Mutating an antibody Fv against a PRC-barrel domain protein

The target is a PRC-barrel domain containing protein from Bradyrhizobium erythrophlei.

Target sequence: MSASSNGDKRGMNILRELHAAEQDLVGRTVVLTDGTAGTIDDVFLDDEHGLRISIRGHEGRWPISTVKHIES

Starting heavy and light chains, each numbered sequentially: VH: QVQLVESGGGVVQPGRSLRLSCAASGFTFSYYRMHWVRQAPGKGLEWVAIIRIYGSHQYYADSVKGRFTISRDNSKNTLHLQMNSLRAEDTAIYYCARQLSIGGIGSSGLDLDVWGQGTTVTVSS VL: QSVLTQPPSVSEAPRQRVTISCSGSSSMFINDGANWYQQFPGKAPKLLIYYNNKRPSGVSDRFSGSKSGTSASLAISGLQSEDEAYYYCAARDSILTVHVFGGGTKLTVL

A model of the two together, with the target as the first chain:
């Protein structure tokens, strides 16, 4: 990965955002708008560059916008 | 070139400790989740441990939990595996591996796109 | 506990198609998909397929993957003698948060 191009800087910004989300969110308890609840086990970047989460033991990757409540 | 090089293997007696190292080059090490995977002689692959970015989270196989510690030093581009209370069944080639984290979609679990050549650990009396 | 089961061996004639199965528990393949590796003797494994059906750059399109429920499959078309190797599936158990390799399948090209 080249660090000197504009494409490289955009890629590094996206990776930095994903890394920060992983550090902040993984391990927290969440409740989604559809009532699904549990521990966040991973974060993802979707095709439209939005954050998604997975919940331990539940199938699916939910947009962060569907989060109703996160335990501190 | 993207490269991982393991070191620190050797022959040790049961109950002793070893510390493995993995030197990374050719990529931004701090942005990647890193794994240790081992392979006993004549046997299949066995996942050992993962460390996530910035060392935020570590997970271990049940067979090594409590005895092994994965760590990383992002300033030196190195991954480590501290192996305590070694047993005969820990005898294996130990591989350092990089998880594919760039591709527009996050982790797909055990998608290891770059591997080292391995370092051999032999635990025998 | 977390186990991925593969046949110990498969064989097929050159130019034919072979499939290698990988089955797991109900908590496997839920979110992270299946991954497949090729390994030649004395060499490190090589990633062939990730997230069920995606190929890394440089992997031939003769290799394809699929997933259905708790089962994953690697297909190799146009078999060549250089495909003779061990093949491993891998996945994450989303309940136990552990990563697992299958036991491996030895492919023999007849």
């Amino acid at each position: 990965m080249s660090a000197s191009s504009n494409g490289d800087k955009r890629g590094m910004n996206i990776l930095r955002e994903l890394h920060a989300a992983e550090q902040d969110l993984v391990g927290r308890t969440v409740v989604l708008t559809d009532g699904t609840a549990g521990t966040i086990d991973d974060v993802f970047l979707d095709d439209e560059h939005g954050l998604r989460i997975s919940i331990r033991g539940h199938e699916g990757r939910w947009p962060i916008s569907t989060v109703k409540h996160i335990e501190s | 070139q993207v490269q991982l090089v393991e070191s620190g293997g050797g022959v040790v007696q049961p109950g002793r400790s070893l510390r493995l190292s993995c030197a990374a080059s050719g990529f931004t090490f701090s942005y990647y989740r890193m794994h240790w995977v081992r392979q006993a002689p004549g046997k299949g692959l066995e996942w050992v441990a993962i460390i996530r970015i910035y060392g935020s989270h570590q997970y271990y196989a049940d067979s090594v939990k409590g005895r092994f510690t994965i760590s990383r030093d992002n300033s030196k581009n190195t991954l480590h595996l501290q192996m305590n209370s070694l047993r005969a069944e820990d005898t294996a080639i130990y591989y350092c591996a990089r998880q594919l984290s760039i591709g527009g979609i996050g982790s797909s679990g055990l998608d290891l796109d770059v591997w080292g050549q391995g370092t051999t650990v032999t635990v025998s009396s | 506990q977390s186990v991925l089961t593969q046949p110990p061996s498969v064989s097929e004639a050159p130019r034919q198609r072979v499939t290698i199965s990988c089955s797991g528990s109900s908590s496997m393949f839920i979110n992270d998909g299946a991954n497949w590796y090729q390994q030649f003797p004395g060499k490190a494994p090589k990633l062939l397929i990730y997230y069920n059906n995606k190929r890394p750059s440089g992997v031939s399109d003769r290799f394809s993957g699929s997933k259905s429920g708790t089962s994953a499959s690697l297909a190799i078309s146009g078999l060549q003698s250089e495909d003779e190797a061990y093949y491993y599936c891998a996945a994450r158990d989303s309940i136990l948060t552990v990563h697992v390799f299958g036991g491996g399948t030895k492919l023999t090209v007849l």

All structures and binding effects here are computed estimates that only experiments could confirm.

Problem 1. Light Ile30, in CDR-L1, rests against target Glu59. Could I30L weaken the predicted interaction relative to the parent sequence, the best design so far? Solution. Unlikely; it should stay similar. The variant has no reliable pose to show its contacts, but leucine keeps the size and hydrophobicity of isoleucine, which may be enough. The parent is retained.

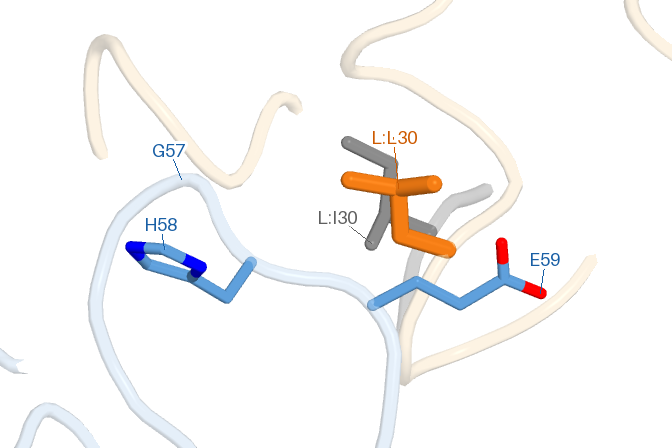
Light I30L with target Gly57, His58 and Glu59, showing the old side chain in gray, the new one in orange and the target's residues in blue. Throughout, dashed lines are the polar contacts of just the one model drawn; the text goes by what most predictions agree on, which may be fewer bonds.

Problem 2. Heavy Ile105, in CDR-H3, grazes target Leu45. In what direction, if any, would I105V move predicted binding? Solution. It stays about level, so the mutation is dropped. The shorter valine makes no consistent contact with the target, and the light touch it gives up probably contributes little.

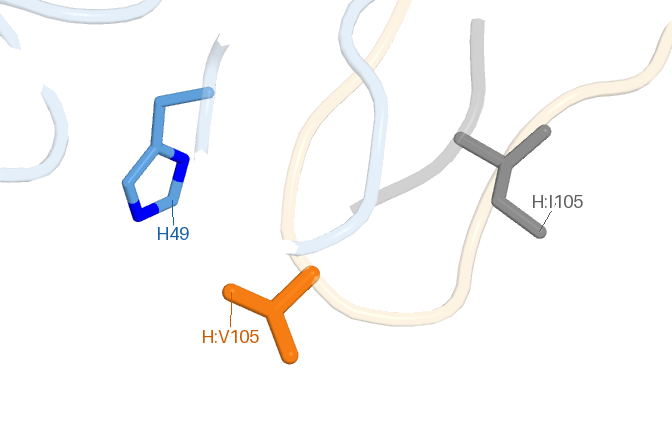
Heavy I105V with target His49, the old binder laid onto the new pose.

Problem 3. Heavy Ser30, in CDR-H1, has no lasting contact with the target. Is the S30T variant a predicted improvement over the parent sequence? Solution. No, it is on par, and the parent stays. Threonine does not engage the target either. Heavy His57 loses its hydrogen bond to the backbone of target Val26, at no evident cost.

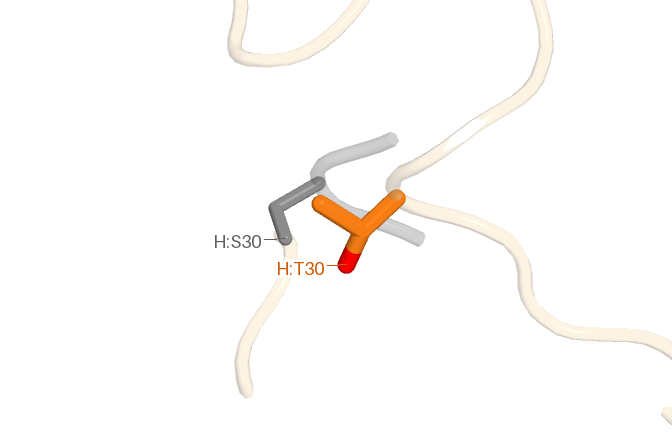
Heavy S30T, with no target residue close enough to draw.

Problem 4. Heavy Arg52, in CDR-H2, lies against target Glu22, forms salt bridges with Glu22 and Asp42, and hydrogen bonds to the backbone of target Asp41. Could R52Q weaken the interaction? Solution. Yes, it is predicted to, and the mutation is rejected. The variant's placement is too uncertain to read contacts from. Glutamine is shorter and neutral, so the likely cause is the loss of a positive charge that reaches this acidic patch.

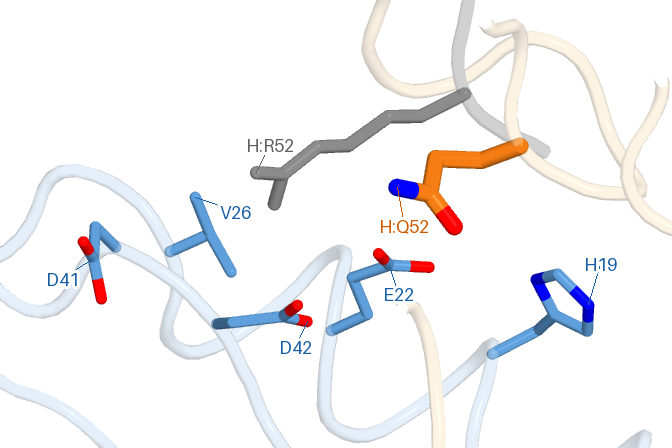
Heavy R52Q with target His19, Glu22, Val26, Asp41 and Asp42.

Problem 5. Light Ile30 sits against target Glu59 in the parent sequence. Which way, if at all, would I30S move predicted binding? Solution. Downward, so isoleucine stays. No dependable pose emerges. Since leucine is tolerated and small, polar serine is not, the position probably needs nonpolar bulk, either to cover the target's loop or to shape CDR-L1.

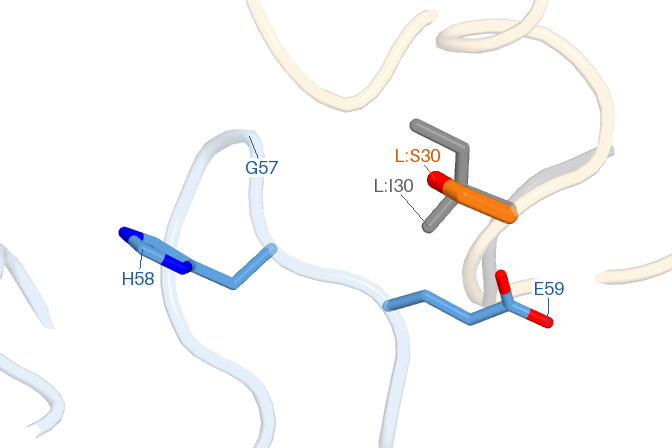
Light I30S with target Gly57, His58 and Glu59, the variant laid onto the earlier design's pose.

Problem 6. Heavy Gly106, in CDR-H3, makes no consistent target contact. Is the G106L variant expected to improve on the parent sequence? Solution. No, it is about equal and is not kept. Leucine only brushes target Arg61. Light Asp32 gains a salt bridge with that arginine and light Ile30 settles against target Gly57, while light Ser94 loses its backbone hydrogen bond with Gly57. These changes may offset one another.

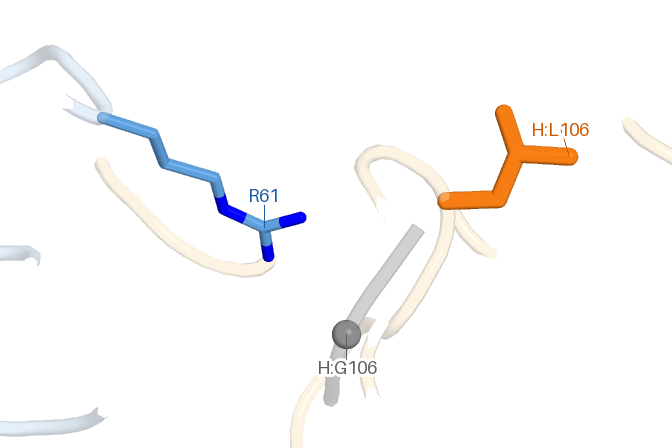
Heavy G106L with target Arg61, the old binder laid onto the new pose.

Problem 7. Heavy Arg33, in CDR-H1, forms salt bridges with target Glu22 and Asp42. Could R33S weaken the interaction? Solution. Not by this prediction, which leaves it similar; the parent stays. Serine cannot form salt bridges, and the variant lacks a trustworthy pose, so the contacts cannot explain why it holds level.

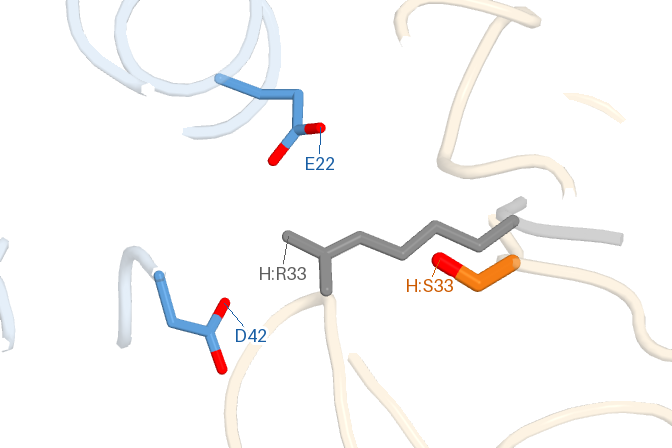
Heavy R33S with target Glu22 and Asp42.

Problem 8. Heavy Ile53, in CDR-H2, presses against His19 on the target's helix. In what direction, if any, would I53K move predicted binding? Solution. In neither direction, so isoleucine remains. The model cannot place this variant with confidence. A positive charge near target Glu22 might seem attractive, but nothing shows that lysine pairs with it.

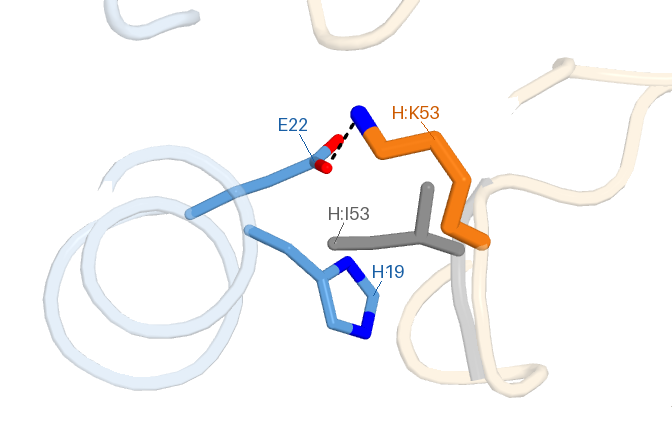
Heavy I53K with target His19 and Glu22.

Problem 9. Light Asp32, in CDR-L1, just reaches target Arg61. Is the D32N variant a predicted improvement over the parent sequence? Solution. No, it is comparable and is set aside. Asparagine keeps the shape, removes the charge and holds no lasting target contact, which suggests that the charge matters little in this parent.

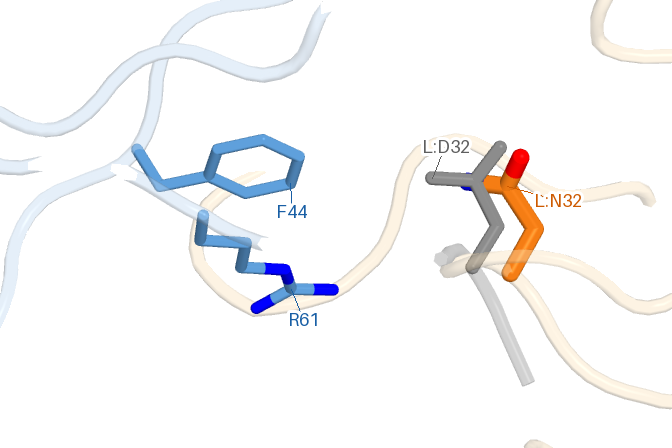
Light D32N with target Phe44 and Arg61.

Problem 10. Heavy Ser108, in CDR-H3, does not consistently touch the target. Could S108N weaken the interaction? Solution. Unlikely; it is predicted to strengthen it, and this variant becomes the parent sequence. Asn108 hydrogen bonds to target Asp42 and lies against both Asp42 and Phe44. Elsewhere, the heavy Gly106 backbone bonds to target Arg61, light Ile30 meets target Gly57, and light Ser94 gains a hydrogen bond to the Gly57 backbone. The longer amide side chain probably reaches a strand that serine cannot, helping to seat the loop.

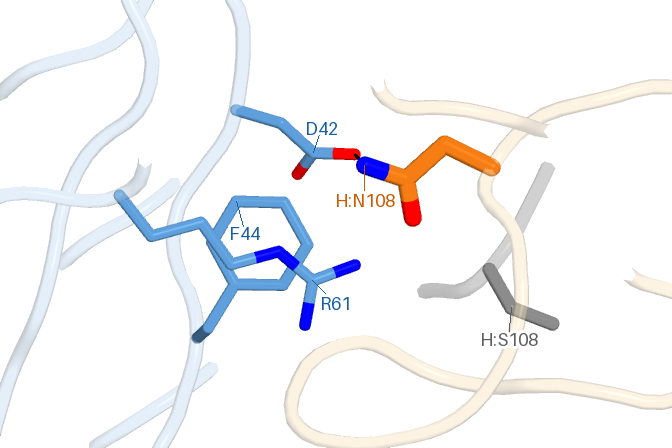
Heavy S108N with target Asp42, Phe44 and Arg61.

Problem 11. Heavy Thr28, in CDR-H1, has no stable contact with the target. Which way, if at all, would T28F move predicted binding? Solution. It stays put, and the mutation is not carried forward. The aromatic ring finds no regular partner, probably because it lies outside the interface. Heavy Asn108 no longer rests on target Phe44, without a noticeable penalty.

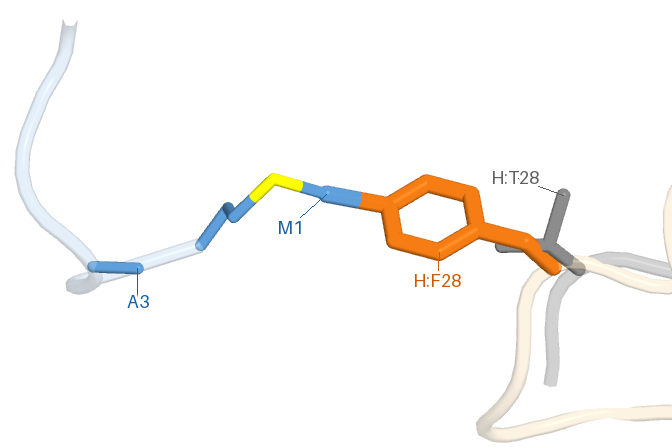
Heavy T28F with target Met1 and Ala3.

Problem 12. Heavy Ile53 lies against target His19. Is the I53V variant a predicted improvement over the parent sequence? Solution. Yes, and it becomes the new parent, keeping S108N. Valine still meets His19, while heavy His57 comes away from target Glu22. No added contact explains the gain. A compact branched side chain may simply fit beside the helix better than the longer isoleucine or lysine.

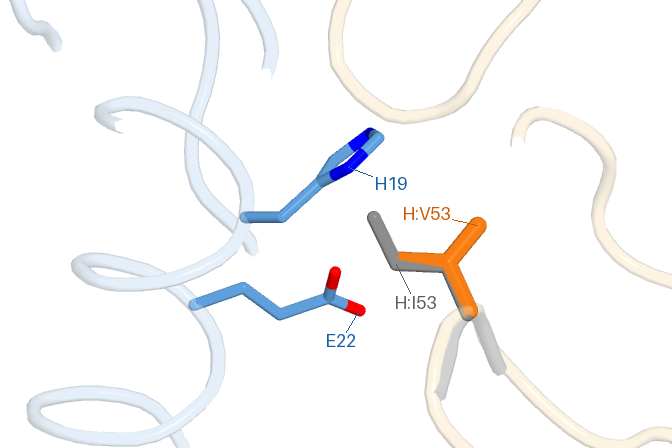
Heavy I53V with target His19 and Glu22.

Problem 13. Light Val98, in CDR-L3, makes no regular target contact. Could V98T weaken the interaction? Solution. Unlikely; predicted binding stays similar, and valine is retained. Threonine has nearly the same shape and also stays clear of the target. Heavy His57 returns to target Glu22 with little apparent effect.

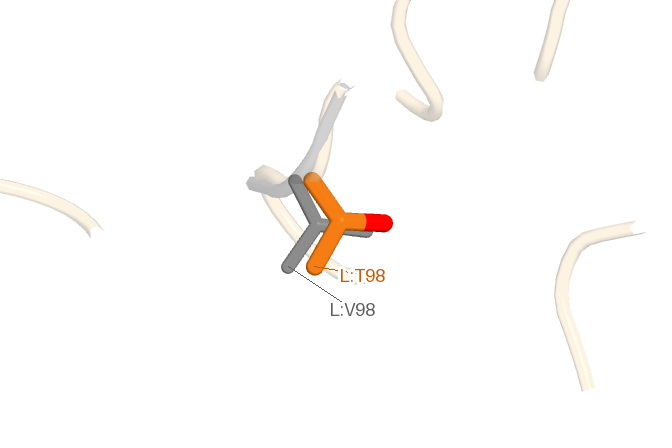
Light V98T, with no target residue near enough to draw.

Problem 14. Heavy Arg33 pairs its charge with target Glu22 and Asp42. In what direction, if any, would R33A move predicted binding? Solution. Sharply downward, so it is rejected. Alanine has no lasting target contact. Heavy Val53 leaves target His19, and the backbones of heavy Gly104 and Gly106 lose their hydrogen bonds to target Leu45 and Arg61, respectively, although heavy His57 gains contact with target Glu22. Arginine may anchor the neighboring loops in this parent. Serine's neutral result, from an earlier parent and an uncertain pose, cautions against calling arginine essential in every background.

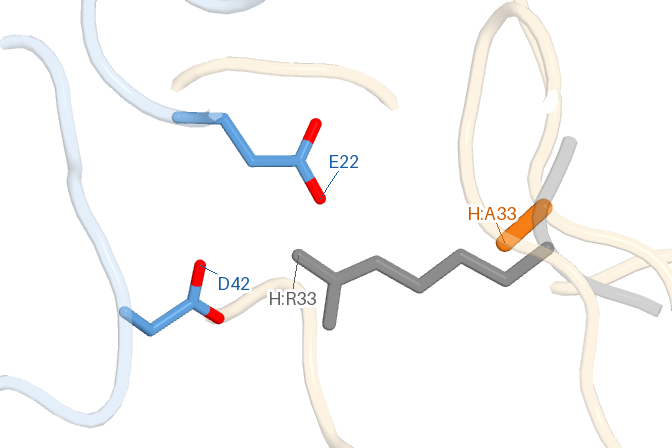
Heavy R33A with target Glu22 and Asp42.

Problem 15. Heavy Arg33 bridges target Glu22 and Asp42. Is the R33K variant a predicted improvement over the parent sequence? Solution. No, it is a step backward, and arginine stays. Lysine keeps the salt bridge to Glu22 but not to Asp42. The hydrogen bonds from heavy Gly104, Gly106 and Asn108 to the target disappear. New contacts, from heavy Tyr59 to target Arg56 and from heavy Ile105 and light Asn31 to target Arg61, do not compensate. In this parent, charge alone seems to do only part of the job, while arginine's broad guanidinium group can span both acids.

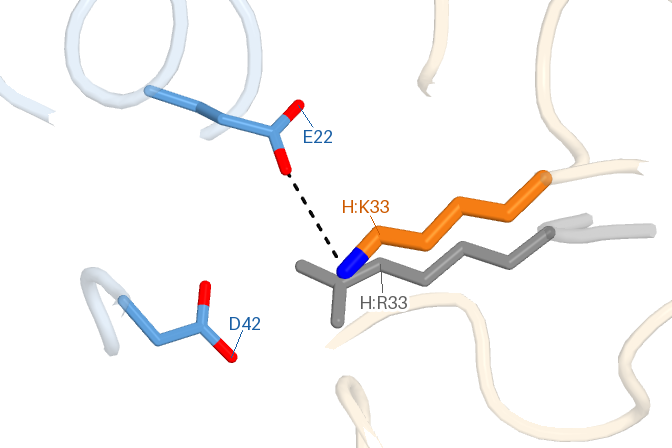
Heavy R33K with target Glu22 and Asp42.

Problem 16. Heavy Tyr31, in CDR-H1, rests on Leu15 of the target's helix. Could Y31S weaken the interaction? Solution. Yes, the prediction is weaker binding, so tyrosine is kept. Serine only skims target His19 and does not reach Leu15. The aromatic ring probably supplies nonpolar cover that so small a side chain cannot.

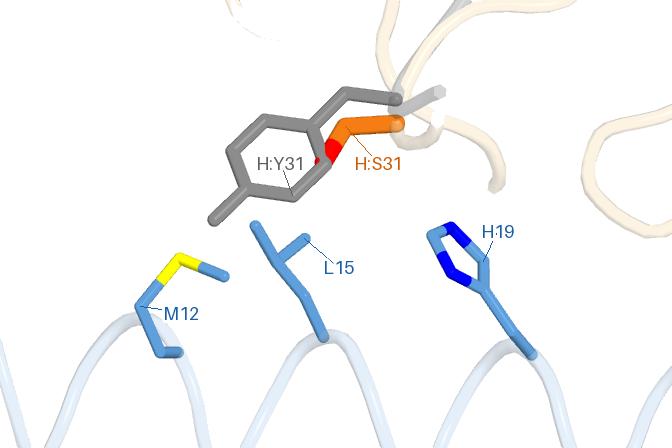
Heavy Y31S with target Met12, Leu15 and His19.

Problem 17. Heavy Gly103, in CDR-H3, lightly touches target Leu18 and His19. Which way, if at all, would G103S move predicted binding? Solution. Upward, and the mutation is kept. Ser103 hydrogen bonds to target Glu22 and, through its backbone, to target His19. Heavy Tyr31 now lies against His19 too. A small hydroxyl side chain appears to add a partner for the acid without crowding the helix.

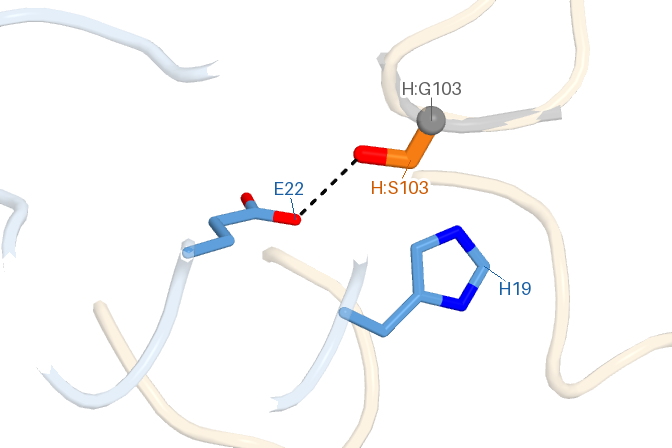
Heavy G103S with target His19 and Glu22.

The best design overall combines heavy S108N, I53V and G103S with the original light chain. It is predicted to bind far better than the starting antibody, and its modelled interface carries moderate confidence.

Final sequences: VH: QVQLVESGGGVVQPGRSLRLSCAASGFTFSYYRMHWVRQAPGKGLEWVAIIRVYGSHQYYADSVKGRFTISRDNSKNTLHLQMNSLRAEDTAIYYCARQLSISGIGSNGLDLDVWGQGTTVTVSS VL: QSVLTQPPSVSEAPRQRVTISCSGSSSMFINDGANWYQQFPGKAPKLLIYYNNKRPSGVSDRFSGSKSGTSASLAISGLQSEDEAYYYCAARDSILTVHVFGGGTKLTVL

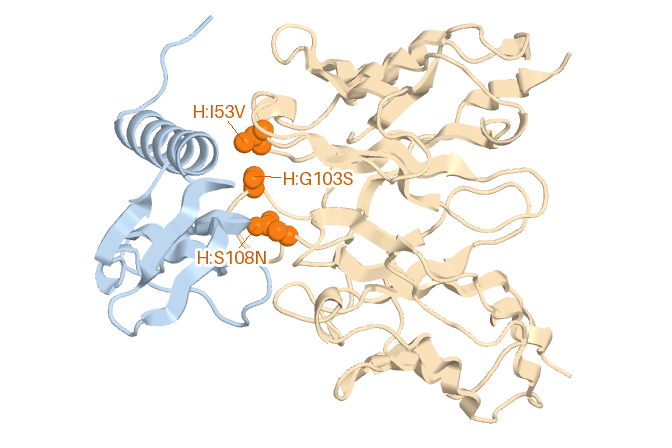
The whole final complex, with the target in pale blue, the binder in pale orange and the side chains that differ from the start as orange spheres.

The predictions favor a binder that meets target Glu22 and Asp42 with arginines at heavy 33 and 52, supported by modest hydrogen bond donors in CDR-H3: serine at 103 for Glu22 and asparagine at 108 for Asp42. Along the target's helix, they favor a large ring at heavy 31, against Leu15 and His19, and a compact valine at heavy 53, against His19.

Beside the target's Gly57 to Glu59 loop, light 30 appears to need a nonpolar side chain such as isoleucine or leucine. Light Asn31 bonds to that loop's backbone, light Arg92 pairs with target Asp41, and heavy Tyr54 and His57 cover target Gln23, but these positions are untested. Light Asp32 ends up near the like charge of target Asp41, although neutralizing it in the starting design brings no predicted gain.

The predictions argue against removing the charge at heavy 52, putting alanine or even lysine at heavy 33 in the improved design, and shrinking heavy 31 or light 30 to serine. They show no benefit from the substitutions tried at heavy 28, 30, 105 and 106 or light 98, where the new side chains make little or no contact with the target.